# Shaping a nanobody against a DUF4180 domain

Burying an aromatic ring beside a charged group is an awkward chemical problem: the ring suits nonpolar surroundings, while the charge needs water or a polar partner. A largely helical site on a DUF4180 domain-containing protein from a Gammaproteobacteria bacterium poses this problem to a nanobody. All structures and binding changes here are computational predictions, and no experiment has checked them.

Target sequence: MQFNQLSEVMTLLGESFDRGGGLIIRETELGENFFDLSTGLAGELFQKFCNYQQKLAIVIGDLGNYSERLQELASEHRKHQNVRCREF

Starting nanobody: QVQLQESGGGLVQAGGSLRLSCAASGNILRTRGMGWYRQAPGKEREFVAAINSNDQTIYADSVKGRFTISRDNAKNTVYLQMNSLKPEDTAVYYCASMTGEYWGQGTQVTVSS

The predicted pose of the binder on its target:
């Protein structure tokens, strides 16, 4: 099941909390709404993880497809050291 | 099977205190973040506080400084100490896993002015 709705944000926070405060999400676990920044879904996820001091790593196979828009959003939260986007 | 049972709710005047308890069956506290949600009439359910197996805690902004979550592994129980209660804290309080997989039946907290 892909993360694609605002109602799922607290579930992901709970998974992070169960793991001691961190979660790794791969590109295949993210729905189209995450990559469409106009939906606010990515922003809400990042904001909640920052608000509750949970670490989030998002692993993307090809940064060229999404990197500019996603890096801008992740850059806004980078000073809190909670959100990372990584190519593998 | 995991069962969660809340207790300690009731009626209290504004400025007062209550302590909620959540008794869990099984060893859920060893592995899961557990906490409290609340729902007032006509409103959406909202997160209150949680504690994980490493005793890390998180709180909603609306309750920070007034509520304290704790746990006792020997009793398999999570507690919510609620101080400086306000009428806005009136709700049914649910013990739950933070992932939403397990829920108690709820306990009513009513704060009168």
């Amino acid at each position: 099941m892909q993360f694609n709705q605002l109602s799922e944000v607290m579930t992901l926070l709970g998974e992070s909390f169960d793991r001691g405060g961190g979660l790794i999400i791969r590109e295949t676990e993210l729905g189209e709404n995450f990559f469409d920044l106009s939906t606010g879904l990515a922003g809400e996820l990042f904001q909640k993880f920052c608000n509750y001091q949970q670490k989030l790593a998002i692993v993307i196979g090809d940064l060229g497809n999404y990197s500019e828009r996603l890096q801008e959003l992740a850059s806004e939260h980078r000073k809190h050291q909670n959100v990372r986007c990584r190519e593998f | 099977q995991v069962q969660l049972q809340e207790s300690g709710g009731g009626l209290v005047q504004a400025g007062g205190s209550l302590r909620l308890s959540c008794a869990a069956s099984g060893n859920i506290l060893r592995t899961r973040g557990m906490g409290w949600y609340r729902q007032a009439p006509g409103k959406e359910r909202e997160f209150v506080a949680a504690i994980n197996s490493n005793d890390q805690t998180i709180y909603a902004d609306s309750v920070k400084g007034r509520f304290t979550i704790s746990r006792d592994n020997a009793k398999n129980t999570v507690y919510l100490q609620m101080n400086s209660l306000k009428p806005e804290d009136t709700a049914v309080y649910y013990c739950a896993s933070m992932t939403g997989e397990y829920w108690g039946q709820g306990t009513q907290v009513t704060v009168s002015s």

Numbering runs sequentially along each chain, without an antibody scheme. The target presents aromatic F17 beside acidic D18. The nanobody initially packs against F17 with A50, N52 and I58 in CDR2 and M98 in CDR3, and meets D18 with R32 and G33 in CDR1. Its framework residue F47 rests on target M10 and Y52.

Every substitution is in the nanobody. Each variant is built from and compared with the template, the best design up to that point.

## 1. M34→I and I51→V

Predicted affinity increases with M34→I in CDR1 and I51→V in CDR2, and this variant becomes the template. Position 34 has no steady target contact before or after, and position 51 only grazes target F17 either way. Nanobody Q56 gains packing on target G20, perhaps through a loop adjustment, but the substituted residues' own contacts do not explain the gain.

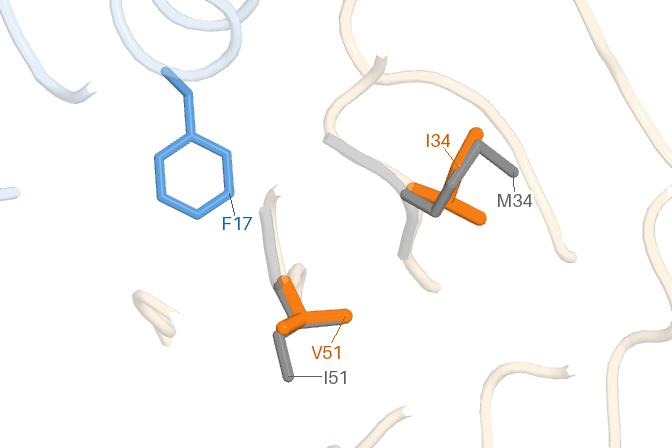
I51→V and M34→I with target F17, showing old side chains in gray, new ones in orange and target residues in blue. Each close-up shows one of several predicted models, with close polar atoms joined by dashes; a bond that most other predictions lack is treated as absent in the text.

## 2. N52→K and T99→V

The variant carrying N52→K and T99→V is predicted to bind far more weakly. In the template, N52 packs on target F17 and hydrogen-bonds to its backbone, while T99 in CDR3 lies against target G14 and E15. The variant cannot be placed reliably on the target, so its contacts are unknown. A long, charged lysine may fit poorly where a compact amide serves, though valine could also contribute.

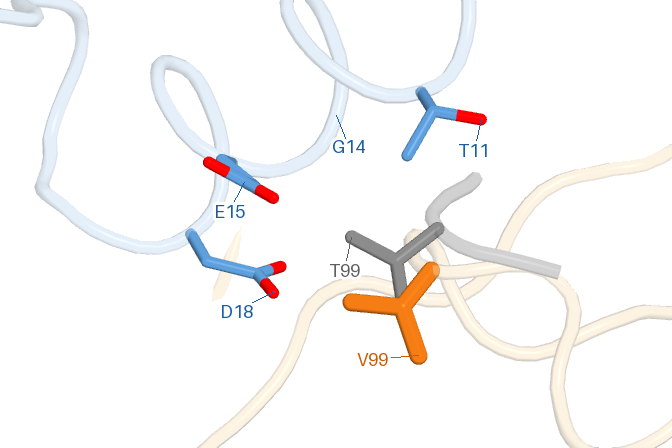
T99→V, laid onto the earlier pose, with target T11, G14, E15 and D18.

## 3. N52→T and T57→G

Together, N52→T and T57→G are far inferior by the score. T52 still packs on target F17 but loses the hydrogen bond to its backbone, and position 57 trades a glancing contact with F17 for one with target Y52. The pose shifts: Q56 reaches F17, but A50 leaves it, F47 leaves target Y52, and the salt bridge from R32 to target D18 breaks. The lost hydrogen bond may help hold the orientation, although glycine could also loosen CDR2.

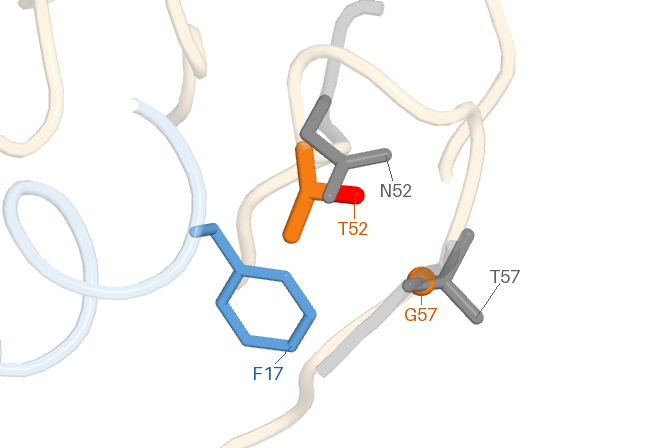
N52→T and T57→G near target F17, with the old binder laid onto the new pose.

## 4. Y59→H and T99→A

Combining Y59→H with T99→A is predicted to be beneficial, and both enter the template. Position 59 skims target Y52 as before. A99 keeps the packing on target G14, gives up E15 and gains a hydrogen bond from its own backbone to target T11. A smaller side chain plausibly lets CDR3 approach the helix more closely. The pair comes out ahead even though R32 loses its salt bridge to target D18 and nanobody E101 now lies near that like charge.

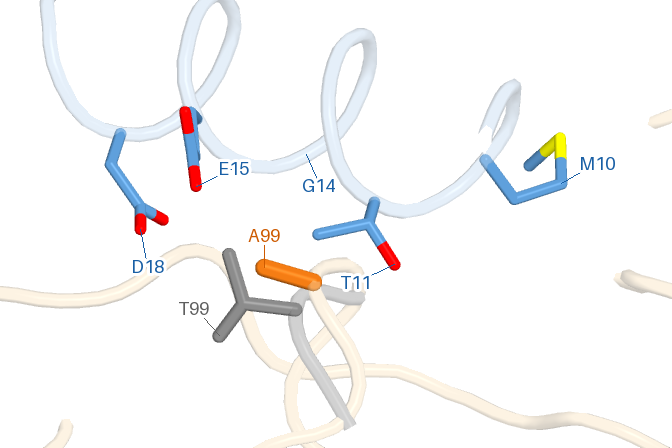
T99→A with target M10, T11, G14, E15 and D18.

## 5. T31→Y and G33→Y

With T31→Y and G33→Y, predicted affinity decreases sharply. Template T31 only brushes target D18, whereas G33 hydrogen-bonds to it through the backbone. No dependable binding geometry emerges for the variant. A backbone held so close to the target may leave too little room for a ring at 33.

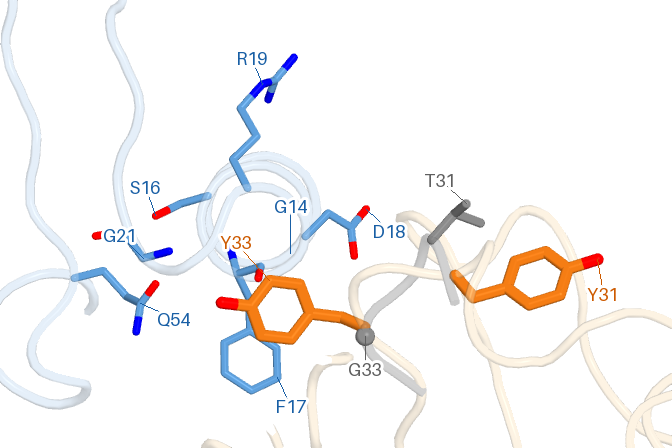
G33→Y and T31→Y, laid onto the earlier pose, with target residues including F17 and D18.

## 6. H59→K and A99→G

H59→K with A99→G is predicted to be strongly deleterious. K59 gains a backbone hydrogen bond to target Q53, R32 recovers its salt bridge, and E101 no longer sits near target D18. However, G99 loses the bond to target T11 and the packing on G14, and F47 comes away from target M10. Alanine's methyl group may supply packing and rigidity that glycine lacks. New polar contacts do not guarantee a better design.

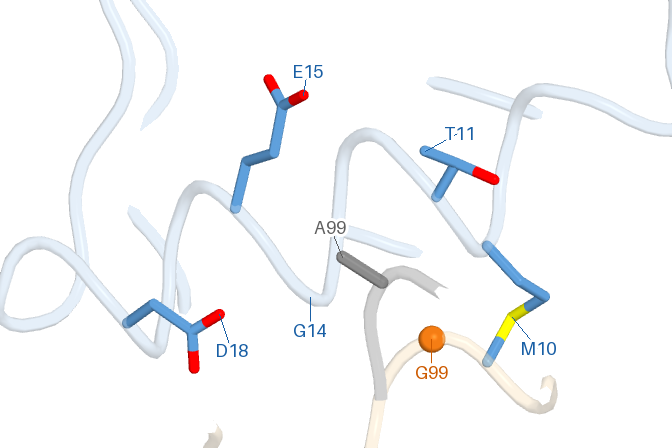
A99→G with target M10, T11, G14, E15 and D18.

## 7. T31→H and R32→K

The pair T31→H and R32→K is predicted to be neutral, so the template stays. H31 remains at the fringe of target D18. K32 packs on D18 and forms a salt bridge, where the template's arginine makes only slight contact. Exposed ion pairs often gain little over being solvated, or histidine may offset a benefit.

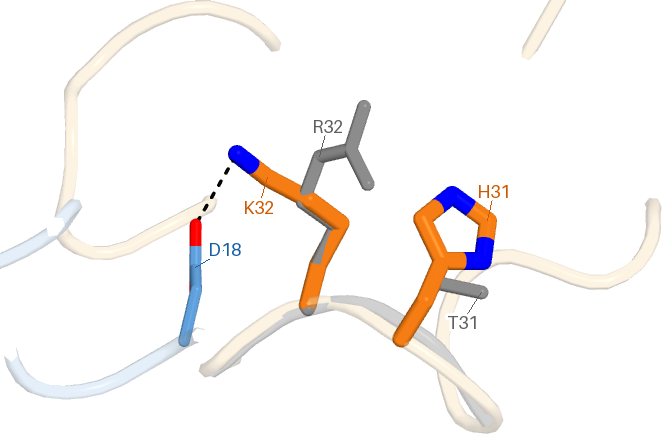
R32→K and T31→H with target D18.

## 8. G33→S and V51→I

Predicted affinity is essentially unchanged by G33→S and V51→I, and neither is kept. S33 retains the backbone bond to target D18, adds hydrogen bonds to that residue's side chain and backbone, and packs on target F17. I51, like valine, hardly reaches F17. A small side chain evidently fits at 33, but the cost of dehydrating a hydroxyl, or the return to isoleucine, may cancel the gains.

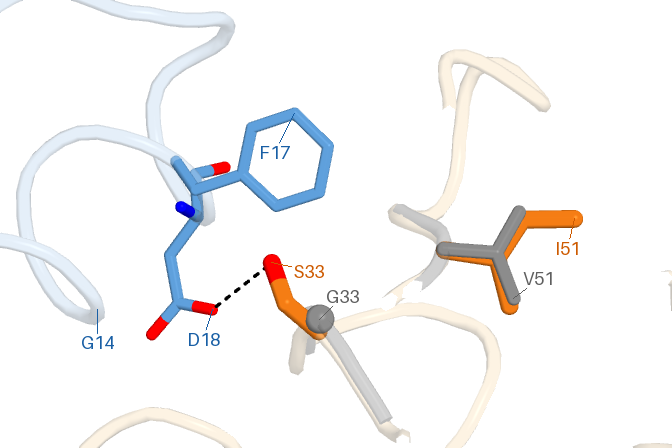
G33→S and V51→I with target G14, F17 and D18.

## 9. R32→G and V51→I

R32→G combined with V51→I is predicted to bind much more weakly. Both template residues touch the target only lightly, and the variant yields no trustworthy pose, so contacts explain little. Because I51 is tolerated in variant 8, suspicion falls on glycine, which may loosen CDR1 and removes a positive charge near target D18.

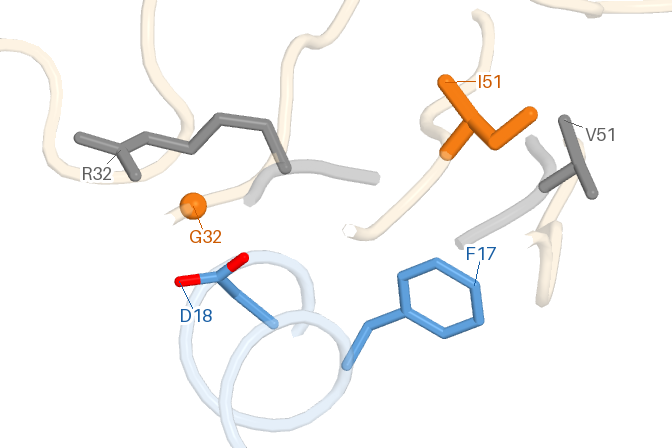
R32→G and V51→I with target F17 and D18.

## 10. A50→E and N52→S

By the score, A50→E plus N52→S is greatly inferior. Both template residues pack on target F17, and the variant's placement is uncertain. Glutamate could force a charge against the ring, while serine may be too short to reproduce asparagine's hydrogen bond.

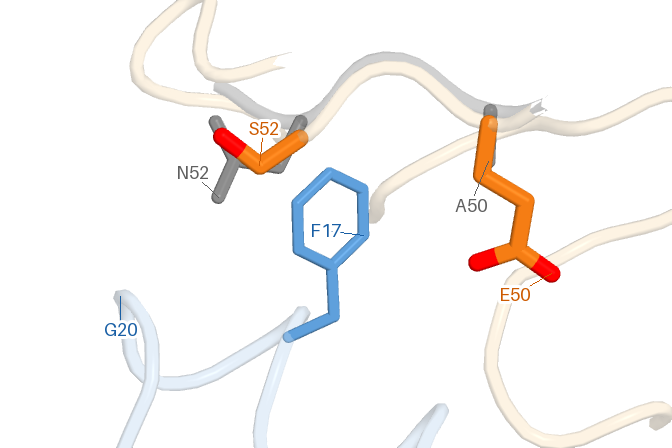
N52→S and A50→E, laid onto the earlier pose, with target F17 and G20.

## 11. N52→Y and Q56→L

Predicted affinity decreases steeply for N52→Y with Q56→L. Template Q56 only skirts target F17, G20 and G21, so N52 has more to lose. The model finds no convincing complex, but tyrosine seems unlikely to match the amide's fit against the backbone of F17.

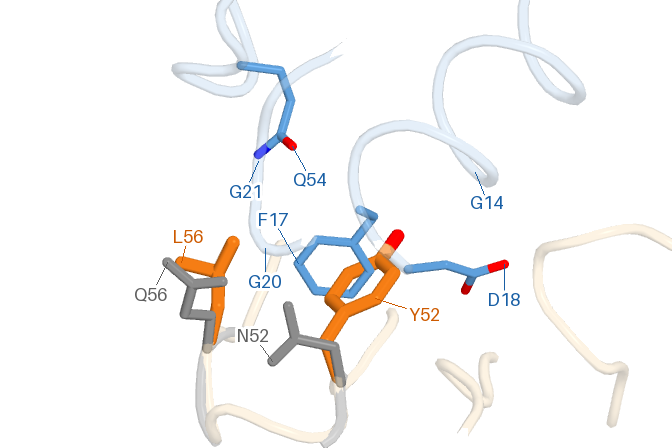
N52→Y and Q56→L, laid onto the earlier pose, with target residues including F17, D18 and G20.

## 12. A50→L and I58→V

A50→L and I58→V are jointly predicted to be highly deleterious. In the template, A50 packs on target F17, and I58 spans F17 and target Y52. The variant has no well-defined pose. Both substitutions stay nonpolar, which suggests that shape matters: leucine may crowd the ring, and valine may leave a gap.

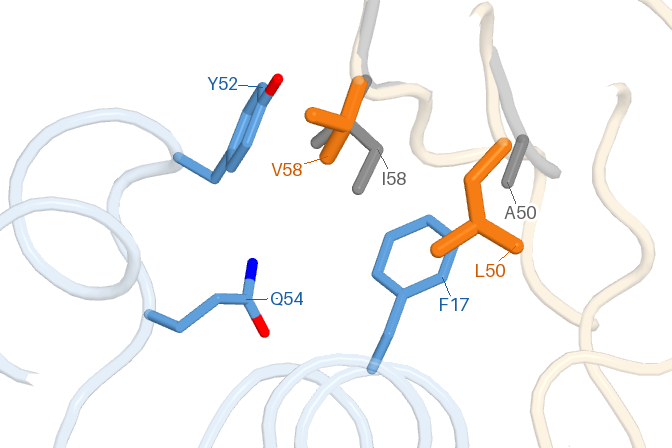
I58→V and A50→L, laid onto the earlier pose, with target F17, Y52 and Q54.

## 13. A50→G and N52→E

The variant with A50→G and N52→E is predicted to bind far more weakly, and its position on the target is unresolved. Glycine removes the methyl group that meets target F17. Glutamate cannot ordinarily donate a side-chain hydrogen bond as N52 can, and it brings negative charge near target D18. Either could account for the loss.

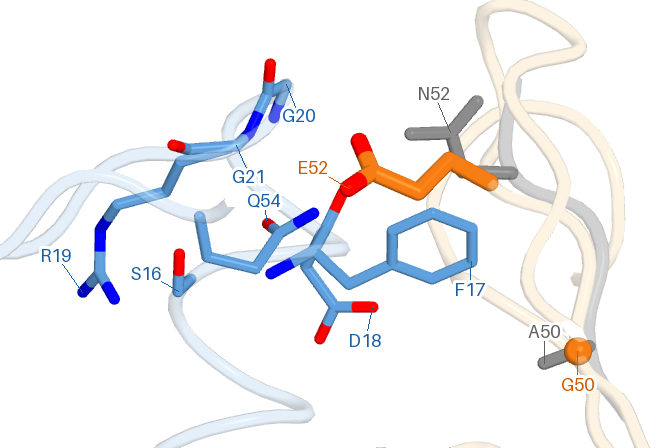
N52→E and A50→G, laid onto the earlier pose, with target residues including F17, D18 and G20.

## 14. A99→W and E101→D

Introducing A99→W and E101→D in CDR3 greatly decreases predicted affinity. The modelled complex is too uncertain to read. Tryptophan probably cannot fit where A99 nestles against target T11 and G14, and aspartate preserves the negative charge that the template holds near target D18.

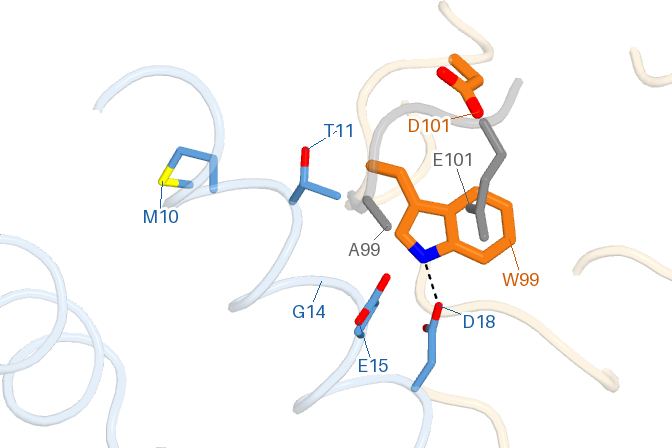
A99→W and E101→D with target M10, T11, G14, E15 and D18.

## 15. G33→K and N52→I

G33→K with N52→I is far inferior by the score. Both new side chains pack on target F17, but position 33 loses its hydrogen bond to target D18, and position 52 loses its bond to the F17 backbone. As the pose moves, A50 parts from F17, F47 from target Y52, and A99 loses its bond to target T11. Packing on the ring apparently cannot replace the directional bonds around it.

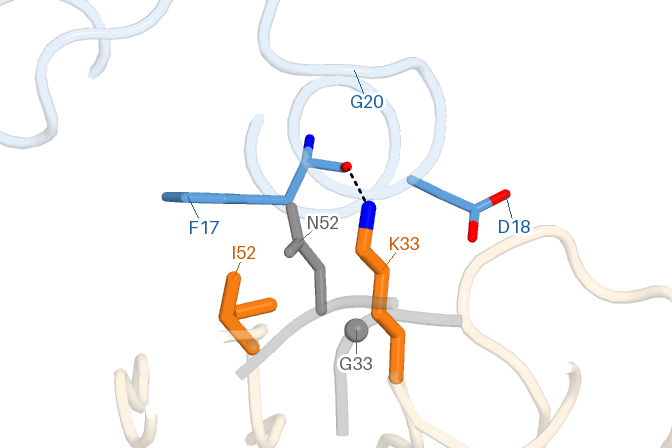
G33→K and N52→I with target F17, D18 and G20.

## 16. N52→D and I58→L

The combination of N52→D and I58→L is predicted to be severely deleterious. No credible pose results, although both substitutions conserve size. Aspartate lacks the amide donor that likely bonds to the backbone of target F17, and leucine's different branching may fit less well across F17 and target Y52.

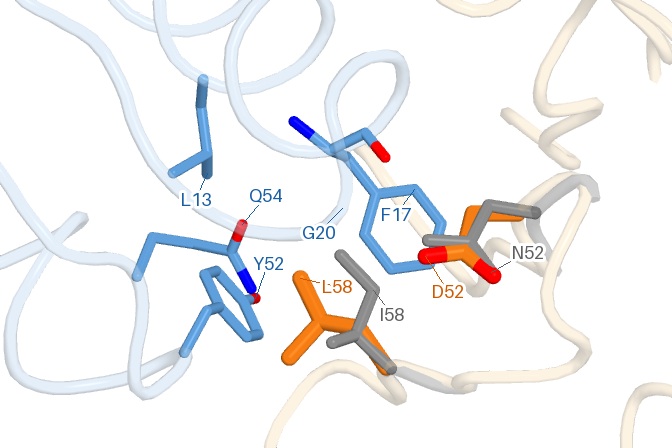
I58→L and N52→D, laid onto the earlier pose, with target residues including F17 and Y52.

## 17. R32→K and G33→A

With R32→K and G33→A, the nanobody is predicted to bind more tightly, and this variant becomes the template. K32 replaces arginine's faint contact with packing and a salt bridge to target D18. A33 keeps the backbone bond to D18 and adds packing on target F17. Since K32 also appears in neutral variant 7, alanine may be the useful addition, filling space without burying a hydroxyl, but neither is tested alone.

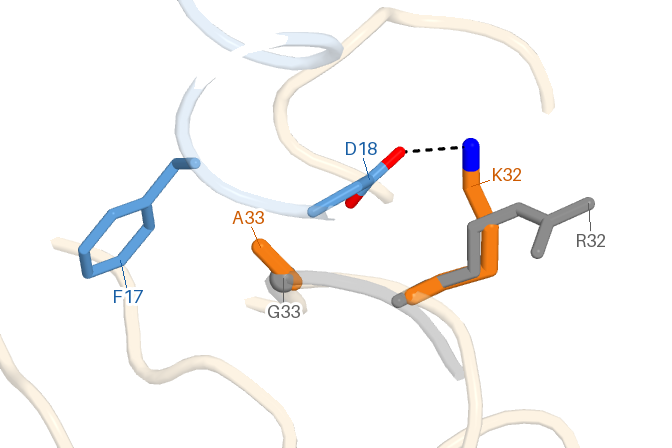
G33→A and R32→K with target F17 and D18.

## 18. I58→V and A99→E

Predicted affinity decreases drastically with I58→V and A99→E, and the variant's binding mode cannot be established. Valine may weaken the packing across target F17 and Y52. Glutamate puts a larger, charged group where A99 meets target T11 and G14, near acidic E15.

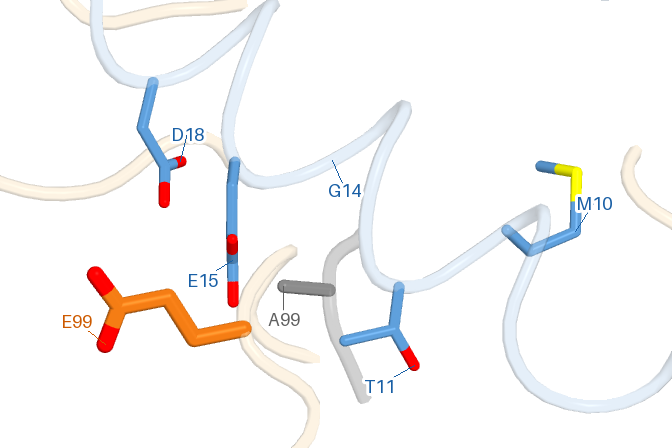
A99→E, laid onto the earlier pose, with target M10, T11, G14, E15 and D18.

## The resulting design

Variant 17 is the best overall, carrying R32→K, G33→A, M34→I, I51→V, Y59→H and T99→A. It is far superior to the start by the score, and its interface is modelled with moderate confidence.

Final nanobody: QVQLQESGGGLVQAGGSLRLSCAASGNILRTKAIGWYRQAPGKEREFVAAVNSNDQTIHADSVKGRFTISRDNAKNTVYLQMNSLKPEDTAVYYCASMAGEYWGQGTQVTVSS

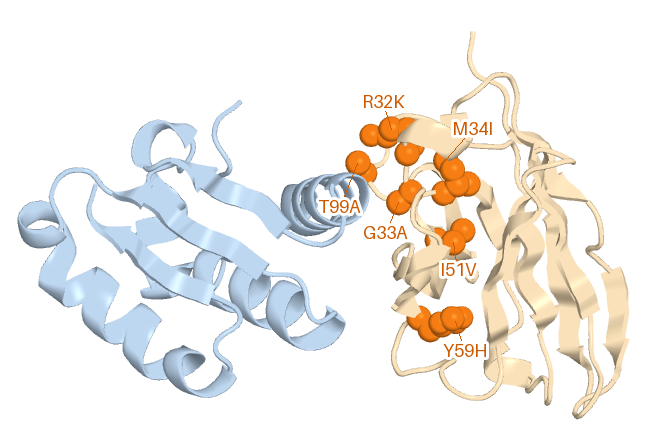
The final complex, with the target in pale blue, the nanobody in pale orange and side chains that differ from the start as orange spheres.

## What this target wants

The predictions favor a close fit around target F17, built from nanobody A33, A50, N52, Q56, I58 and M98. Asparagine at 52 combines packing with a hydrogen bond to the target backbone, and every variant replacing it fares far worse. The same outcome follows replacement of the small A50 or the branched I58. Because substitutions come in pairs, these individual preferences remain inferences.

At target D18, the favored arrangement is lysine at 32 for a salt bridge and alanine at 33, small enough to preserve the backbone hydrogen bond. Alanine at 99 suits the close approach to target T11 and G14. Nonpolar M98 also covers target L13 and G14, while the aromatic framework residues Y37 and F47 meet target M10, with F47 reaching target Y52.

The predictions argue against bulky or charged side chains at 33, 50 and 99, and against glycine at 32, 50 and 99. Nanobody E101 remains near target D18, a possible repulsion that no variant tests with an uncharged side chain.